# Nanobody variants against a Selenomonas DUF1659 protein

Target, a DUF1659 domain-containing protein from Selenomonas (possibly one domain of it): MRVNQTTNLRIACVTGYDYDKEVCRNINLKVNPDASDEDLLFAANTIAGLQAFPVHSIDRYDNCDLTE

Starting binder, a 120-residue nanobody (VHH): EVQLVESGGGLVQPGRSLTLSCAASGFIDDSILLGWYRQAPGKQRELVAAIFKNVPMEIDSVRGRFTISRDNAKNSIYLQMNSLRPEDTALYYCARFDESDSDDRDPDYWGQGTQVTVSS

Predicted starting complex, target first:
Amino acid sequence: MRVNQTTNLRIACVTGYDYDKEVCRNINLKVNPDASDEDLLFAANTIAGLQAFPVHSIDRYDNCDLTE
Amino acid sequence: EVQLVESGGGLVQPGRSLTLSCAASGFIDDSILLGWYRQAPGKQRELVAAIFKNVPMEIDSVRGRFTISRDNAKNSIYLQMNSLRPEDTALYYCARFDESDSDDRDPDYWGQGTQVTVSS
């Protein structure tokens, strides 16, 4: 049985380069586990656009505990 | 013309609470992403919280202390700030994304800001 569900949204934005490697800043947000992937993608791209940084990646992390 | 007006800032002691309000001049609904950003002196503006549809989102560094909410009937969003710390001292801005046009380049998506100062 899954309990104590949490969901985090990570938005990695490119803020610069070290030689030819991208340097990224991450925005980590706690979000409702019931949020759809579509809504999270829209929100993430909008947030990145408001900061005027190119998006490197957008990831969803779902975590829970197991019990009997 | 879209205007965002923040209010509710002030000088408070550590551990106290404040509620920030942001009133929008235009109609807001669930399709609009709204958020709170803050800028401390000498630092870049950073996202604090956002809300899209019924999905509140708060950055991990304020986890459990700040809560974003919205009231579409009042064209307003709120930031409840509890257990305030000196490092929360900043100018707090309301932000709005309007999806009416992909060419939206309105520089006034930010309010003018409301100052929050946490000091003994």
């Amino acid at each position: 049985m899954r309990v104590n569900q949490t969901t985090n949204l990570r938005i990695a934005c490119v803020t610069g380069y070290d030689y030819d490697k991208e340097v990224c800043r991450n925005i980590n947000l706690k979000v409702n586990p019931d949020a759809s992937d579509e809504d999270l993608l829209f929100a993430a791209n909008t947030i990145a656009g408001l900061q005027a940084f190119p998006v490197h990646s957008i990831d969803r992390y779902d975590n829970c505990d197991l019990t009997e | 013309e879209v205007q965002l007006v923040e209010s509710g800032g002030g000088l408070v002691q550590p551990g106290r609470s404040l509620t920030l309000s942001c009133a929008a001049s235009g109609f807001i609904d669930d399709s609009i992403l709204l958020g709170w950003y803050r800028q401390a002196p000498g630092k870049q503006r950073e996202l604090v919280a956002a809300i899209f549809k019924n999905v509140p989102m708060e950055i991990d560094s304020v986890r459990g202390r700040f809560t974003i909410s919205r009231d579409n009937a009042k064209n307003s969003i709120y930031l409840q700030m509890n257990s305030l710390r000196p490092e929360d001292t900043a100018l707090y801005y309301c932000a709005r994304f309007d999806e009416s046009d992909s060419d939206d380049r309105d520089p006034d998506y930010w309010g003018q800001g409301t100052q929050v100062t946490v000091s003994s």

The site spanned a target strand (N28 to V31), a loop around A35 and a helical face from D39 to L50. Binder L33, L47 and M57 covered hydrophobic residues on the strand and helix, while the binder backbone at E58 and D60 hydrogen-bonded to the strand. Binder K53 formed a salt bridge with target D39.

All structures and binding effects here were computed, and none was measured. Numbering is sequential along each chain and follows no antibody scheme. Each variant was made from the incumbent, the best binder so far, and compared with it.

## L to T at position 33, I to F at position 59

Carrying L to T at position 33 and I to F at position 59, the binder was predicted to bind far worse than the starting design. In CDR1, L33 had rested on target A43, T46 and I47, while I59 in CDR2 had only grazed target N28 and L29. No reliable pose emerged. Threonine may have offered too little hydrophobic surface, or phenylalanine may have crowded the strand, but the effects could not be separated.

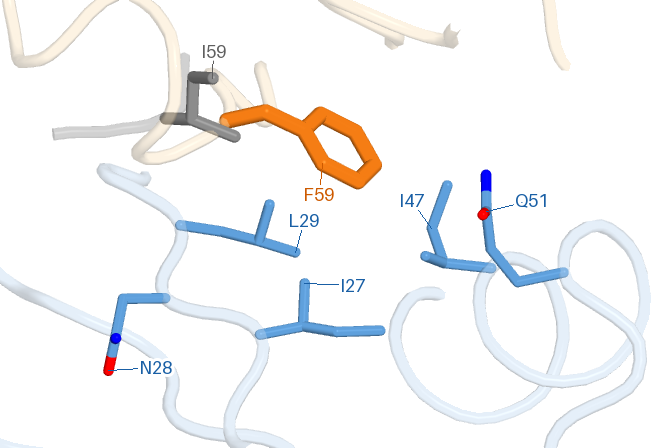
I to F at position 59 near target I27, N28, L29, I47 and Q51, with the old side chain gray, the new one orange and target residues blue. Throughout, dashed lines are the polar contacts of just the one model drawn; some don't hold up in repeat predictions, and the text doesn't count them.

## D to N at position 108

Once edited by D to N at position 108, the binder was expected to bind more strongly. This CDR3 residue had made no steady target contact as aspartate, but lay against target L50 as asparagine. Removing a charge may have eased the approach to that leucine, at least in this background. The variant became the incumbent.

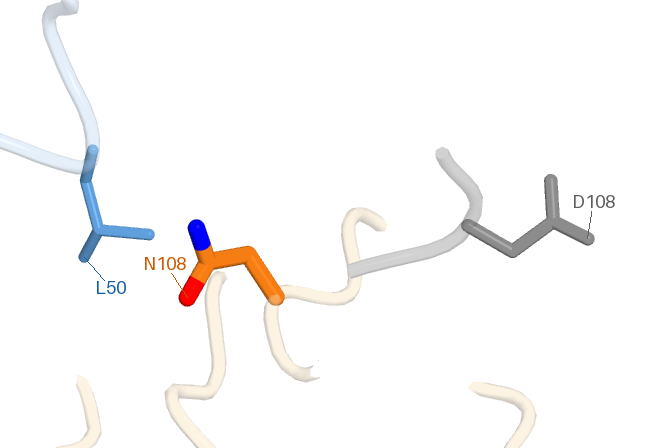
D to N at position 108 beside target L50, with the old binder laid onto the new pose.

## L to W at position 33, N to V at position 54

Together, L to W at position 33 and N to V at position 54 were predicted to be highly detrimental to binding. Binder L33 had touched target A43 and T46, and N54 in CDR2 had just reached target N32. The variant could not be placed confidently. Tryptophan may have been too bulky against the helix, although the loss of asparagine could also have mattered.

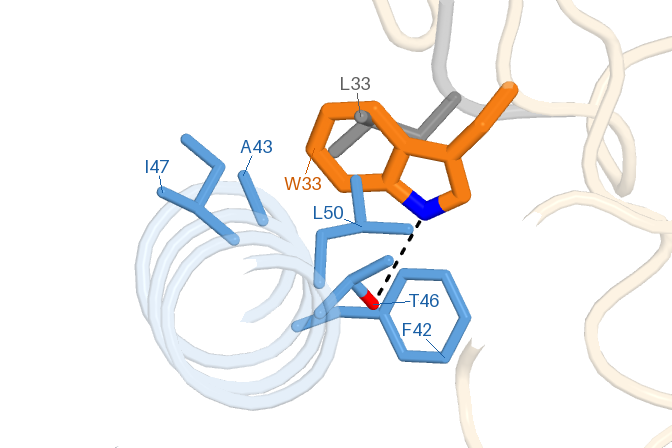
L to W at position 33 with target F42, A43, T46, I47 and L50.

## F to Y at position 52, E to Y at position 58

The model suggested that F to Y at position 52 with E to Y at position 58 left affinity higher than before. Both CDR2 positions kept their contacts, 52 against target D39 and F42, and 58 through a backbone hydrogen bond with target K30. Binder D60 gained a salt bridge to target K30 but lost its backbone bond with target N28. Binder I59 also came away from target L29, and binder E99 from target F42.

Removing the glutamate may have left the target lysine freer to pair with binder D60, though this variant isolated neither change. Both were carried forward.

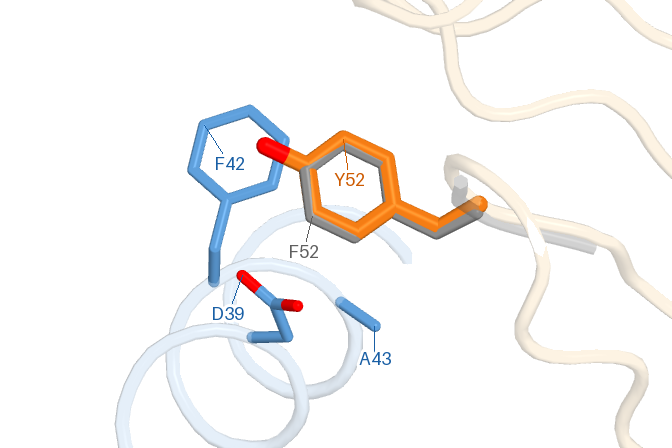
F to Y at position 52 with target D39, F42 and A43.

## Y to R at position 58

The predicted effect on affinity of Y to R at position 58 was strongly detrimental. Tyrosine had shared a backbone hydrogen bond with target K30, whereas arginine gave no dependable pose. A positive charge close to that lysine was a plausible cause.

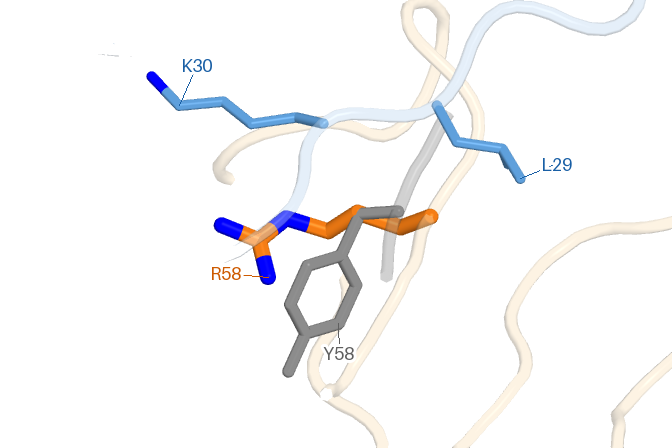
Y to R at position 58 with target L29 and K30.

## Y to Q at position 58, R to F at position 105

Carrying Y to Q at position 58 and R to F at position 105, the binder was computed to bind far worse than the incumbent. Glutamine kept the backbone bond with target K30. In CDR3, R105 had touched target L50, and phenylalanine spread across target G49, L50 and A52. These contacts did not explain the loss, and neither change could be blamed alone.

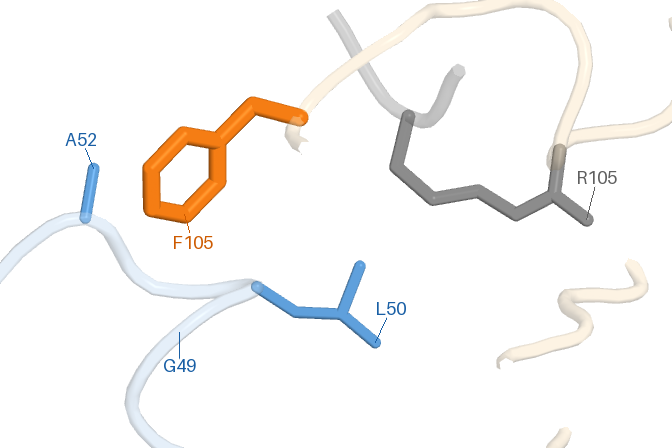
R to F at position 105 with target G49, L50 and A52, the old binder laid onto the new pose.

## P to L at position 56

Relative to the incumbent, P to L at position 56 was predicted to benefit binding. The CDR2 proline had only brushed target K30, V31 and N32. Leucine made a backbone hydrogen bond to target N32, as binder N54 now did too. Binder K53 lost its packing against target D39 but kept the salt bridge.

Proline lacks a backbone NH and restricts the chain, so its removal probably let the loop settle into better hydrogen-bonding geometry. This variant became the incumbent.

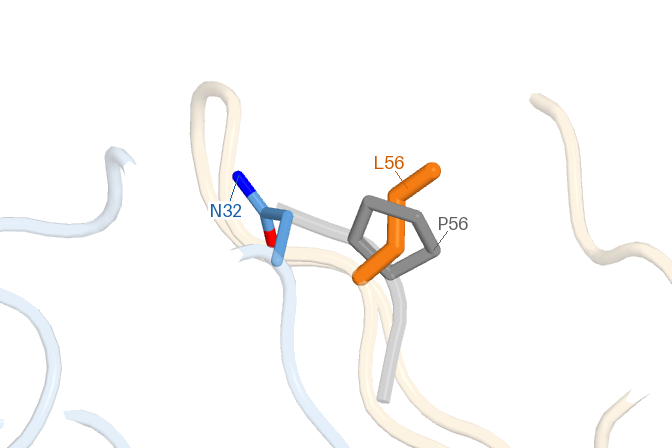
P to L at position 56 beside target N32.

## K to R at position 53

The model suggested that K to R at position 53 left affinity where it was. Either side chain formed a salt bridge from CDR2 to target D39, so the larger charged group of arginine apparently added nothing. Lysine stayed.

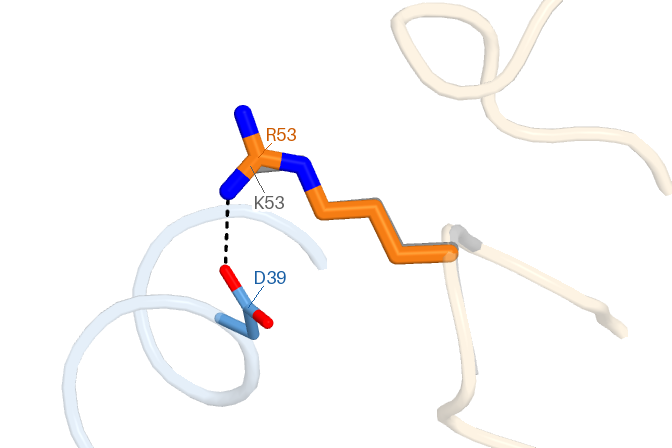
K to R at position 53 beside target D39.

## M to Y at position 57

The expected effect on affinity of M to Y at position 57 was severely detrimental. In CDR2, M57 had nestled among target L29, V31 and A43, between strand and helix. Tyrosine yielded no trustworthy pose. A rigid ring with a polar tip probably fitted poorly in a hydrophobic space that flexible methionine could fill.

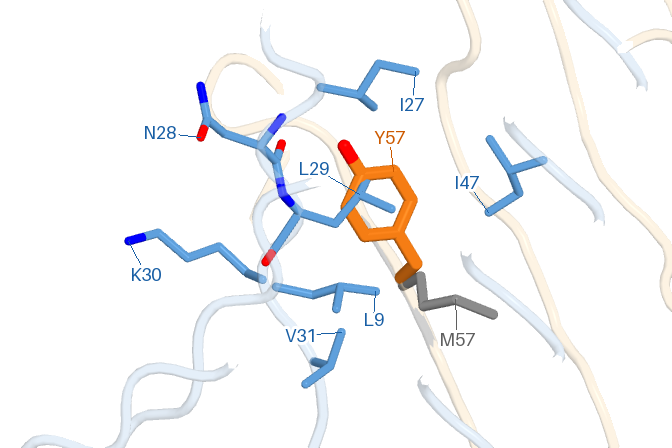
M to Y at position 57, laid onto the earlier pose, with target L9, I27 to V31 and I47.

## M to R at position 57

Carrying M to R at position 57, the binder was predicted to bind far worse than the incumbent. The model found no convincing arrangement to replace methionine's packing against target L29, V31 and A43. Arginine is flexible too, but it is longer, and burying its charge among those residues would likely be costly.

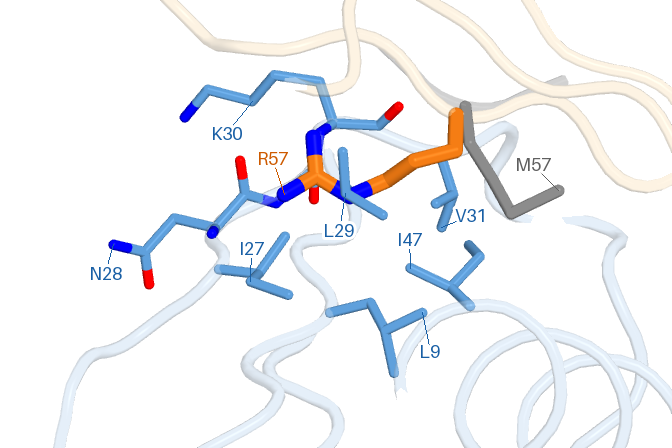
M to R at position 57, laid onto the earlier pose, with target L9, I27 to V31 and I47.

## M to L at position 57

Edited by M to L at position 57, the binder was expected to bind about as strongly. Leucine held on to target L29 and V31 but not target A43, which binder Y52 now touched. Binder V55 also reached target D39. A nonpolar side chain of similar size seemed sufficient, and the incumbent kept methionine.

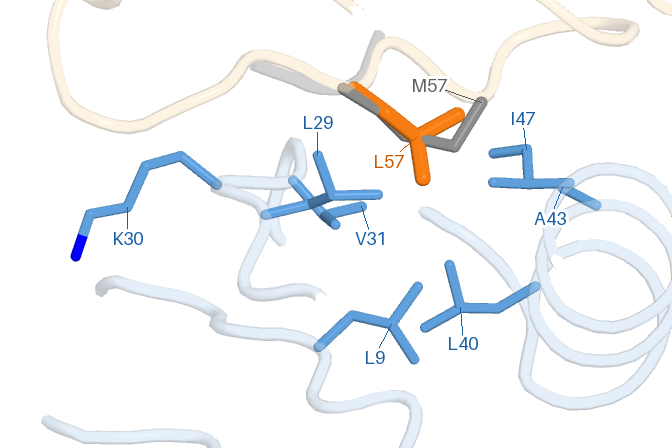
M to L at position 57 among target L9, L29, K30, V31, L40, A43 and I47.

## K to R at position 53, M to L at position 57

Combining K to R at position 53 with M to L at position 57 was predicted to be neutral for binding. Arginine preserved the salt bridge to target D39, and leucine again met target L29 and V31 without reaching A43. Binder V55 gained contact with target D39, and binder L56 bonded to the backbone of target N32. The two conservative changes showed no joint benefit, and neither was kept.

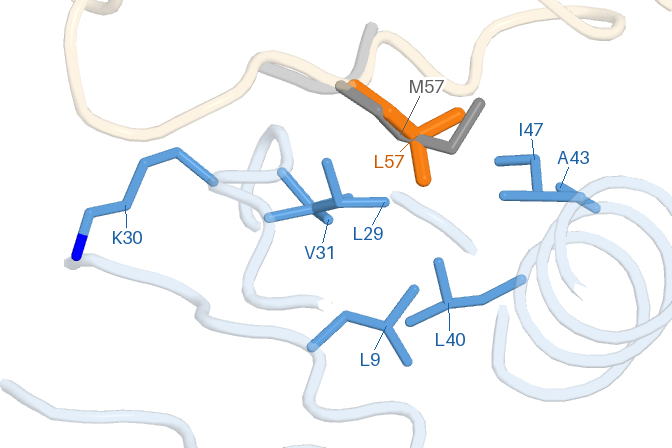
M to L at position 57 in the paired variant, among target L9, L29, K30, V31, L40, A43 and I47.

## M to W at position 57

The model suggested that M to W at position 57 left affinity far lower than before. Where methionine had fitted against target L29, V31 and A43, tryptophan produced no reliable pose. Hydrophobicity alone was apparently not enough, and together with the tyrosine result this pointed to a limit on size or shape.

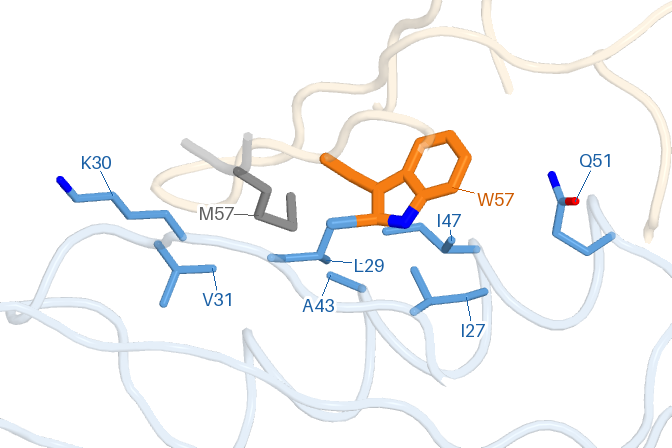
M to W at position 57 with target I27, L29, K30, V31, A43, I47 and Q51.

## N to D at position 108

Little effect on affinity was expected from N to D at position 108. The reversion gave up the contact with target L50 and made no steady replacement. Asparagine's earlier advantage thus seemed to depend on context, perhaps mattering less once CDR2 had changed. The incumbent retained N108.

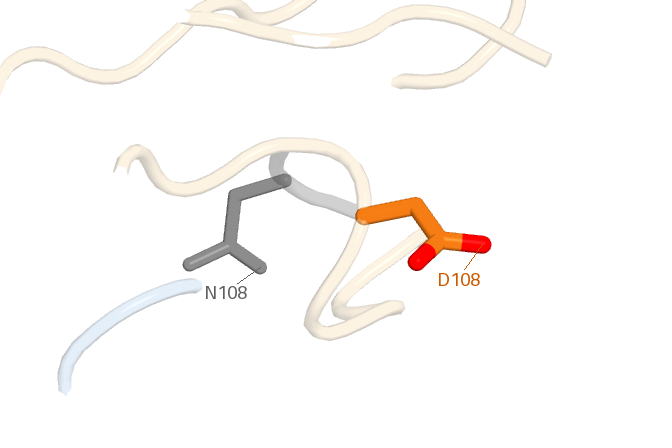
N to D at position 108, with the old binder laid onto the new pose and no target residue close enough to draw.

## V to W at position 55

Carrying V to W at position 55, the binder was modelled as binding far worse than the incumbent. The CDR2 valine had sat against target A35. Tryptophan covered target N32, D34, A35 and D39, and hydrogen-bonded to the last of these. Binder K53 also gained packing against target D39, and binder W110 against target L50.

However, binder D60 lost both its packing and its salt bridge with target K30, and the positive charge of binder R63 lay close to that lysine. The large ring may have shifted the binder, adding local contacts at the expense of charge pairing elsewhere.

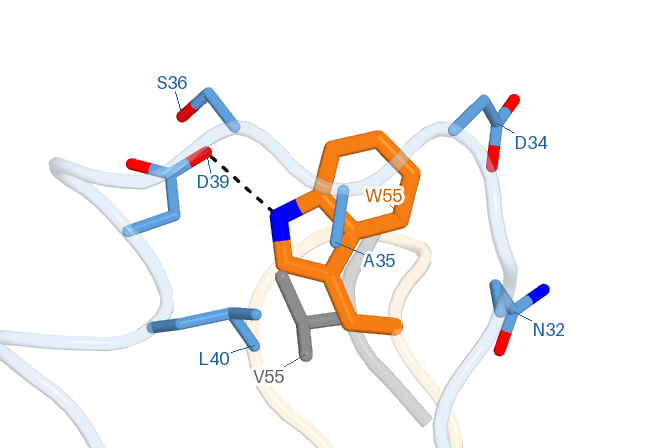
V to W at position 55 with target N32, D34, A35, S36, D39 and L40.

## L to I at position 56

After L to I at position 56, the binder was expected to bind about as strongly. Isoleucine kept the hydrogen bond to target N32 and added a backbone-to-backbone bond with it, while binder M57 reached target I47. The tie supported the idea that this position worked through its backbone more than its side-chain shape. Leucine stayed.

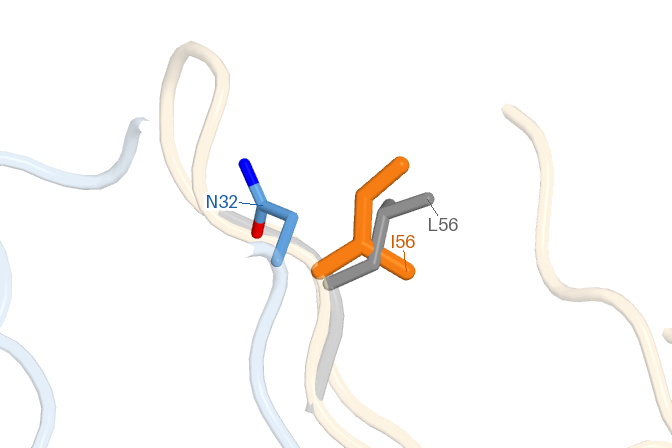
L to I at position 56 beside target N32.

## Y to M at position 58, N to D at position 108

Relative to the incumbent, Y to M at position 58 with N to D at position 108 was predicted to be detrimental to binding. Methionine maintained the backbone bond with target K30, while aspartate lost touch with target L50. Because the change at 108 had been neutral alone, removing the tyrosine was the likelier cause, though the contacts did not show why.

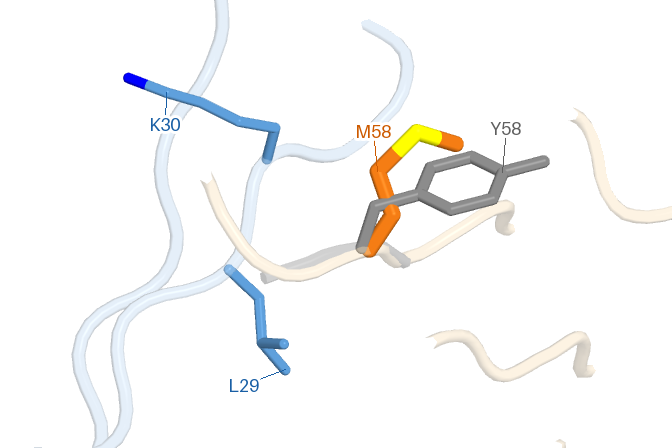
Y to M at position 58 with target L29 and K30.

## Y to F at position 52

The model suggested that Y to F at position 52 left affinity about where it was. Both rings lay against target D39 and F42, and binder W110 picked up contact with target L50. The hydroxyl appeared dispensable, which pointed to position 58 as the likelier source of the earlier paired gain. Tyrosine was retained.

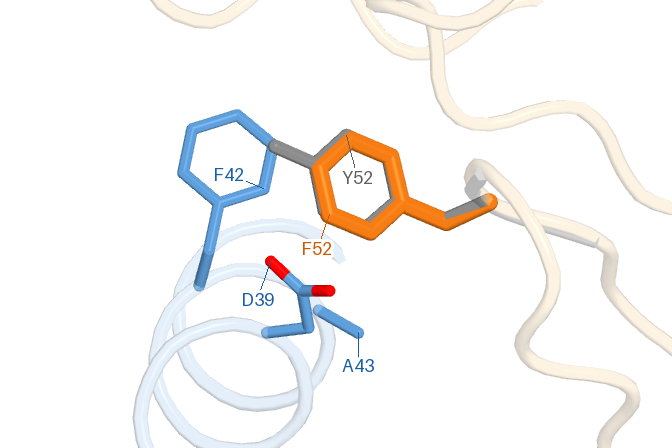
Y to F at position 52 with target D39, F42 and A43.

## K to H at position 53, N to L at position 108

No appreciable effect on affinity was expected from K to H at position 53 with N to L at position 108. Histidine replaced the salt bridge to target D39 with a hydrogen bond and packing. Leucine touched target L50, as asparagine had. The salt bridge therefore looked replaceable, unless the two changes had offset each other. Neither was adopted.

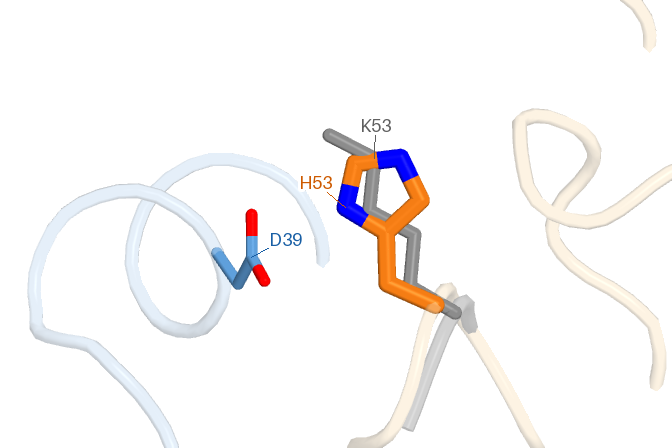
K to H at position 53 beside target D39.

## The final design and what the target favors

The best design overall: EVQLVESGGGLVQPGRSLTLSCAASGFIDDSILLGWYRQAPGKQRELVAAIYKNVLMYIDSVRGRFTISRDNAKNSIYLQMNSLRPEDTALYYCARFDESDSDDRDPNYWGQGTQVTVSS

It carried F to Y at position 52, P to L at position 56, E to Y at position 58 and D to N at position 108. It was predicted to bind far better than the start, with moderate confidence in the modelled interface.

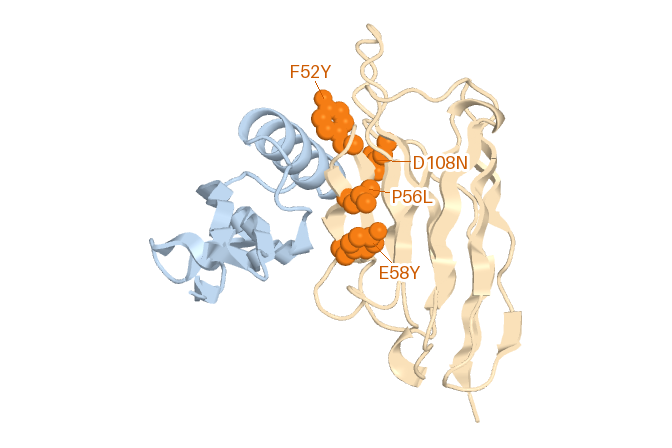
The final complex, with the target pale blue, the binder pale orange and side chains that differ from the start as orange spheres.

The predictions favored an interface carried mainly by CDR2. Binder position 57 needed a medium-sized nonpolar side chain, methionine or leucine, against target L29 and V31. On either side, backbone hydrogen bonds ran to target N32 and K30, with leucine or isoleucine preferred at binder position 56 and tyrosine at 58. Position 52 accepted phenylalanine or tyrosine against target D39 and F42. Position 53 accepted lysine, arginine or possibly histidine as a partner for target D39.

Around this core, the favored design kept binder L33, L47 and F97 against the helical face and binder D60 paired with target K30. Position 108, beside target L50, was tolerant in the final background. The predictions argued against aromatic residues or arginine at binder position 57, arginine at 58, tryptophan at 55 and proline at 56. Replacing binder L33 also looked risky, though it was tried only alongside other changes.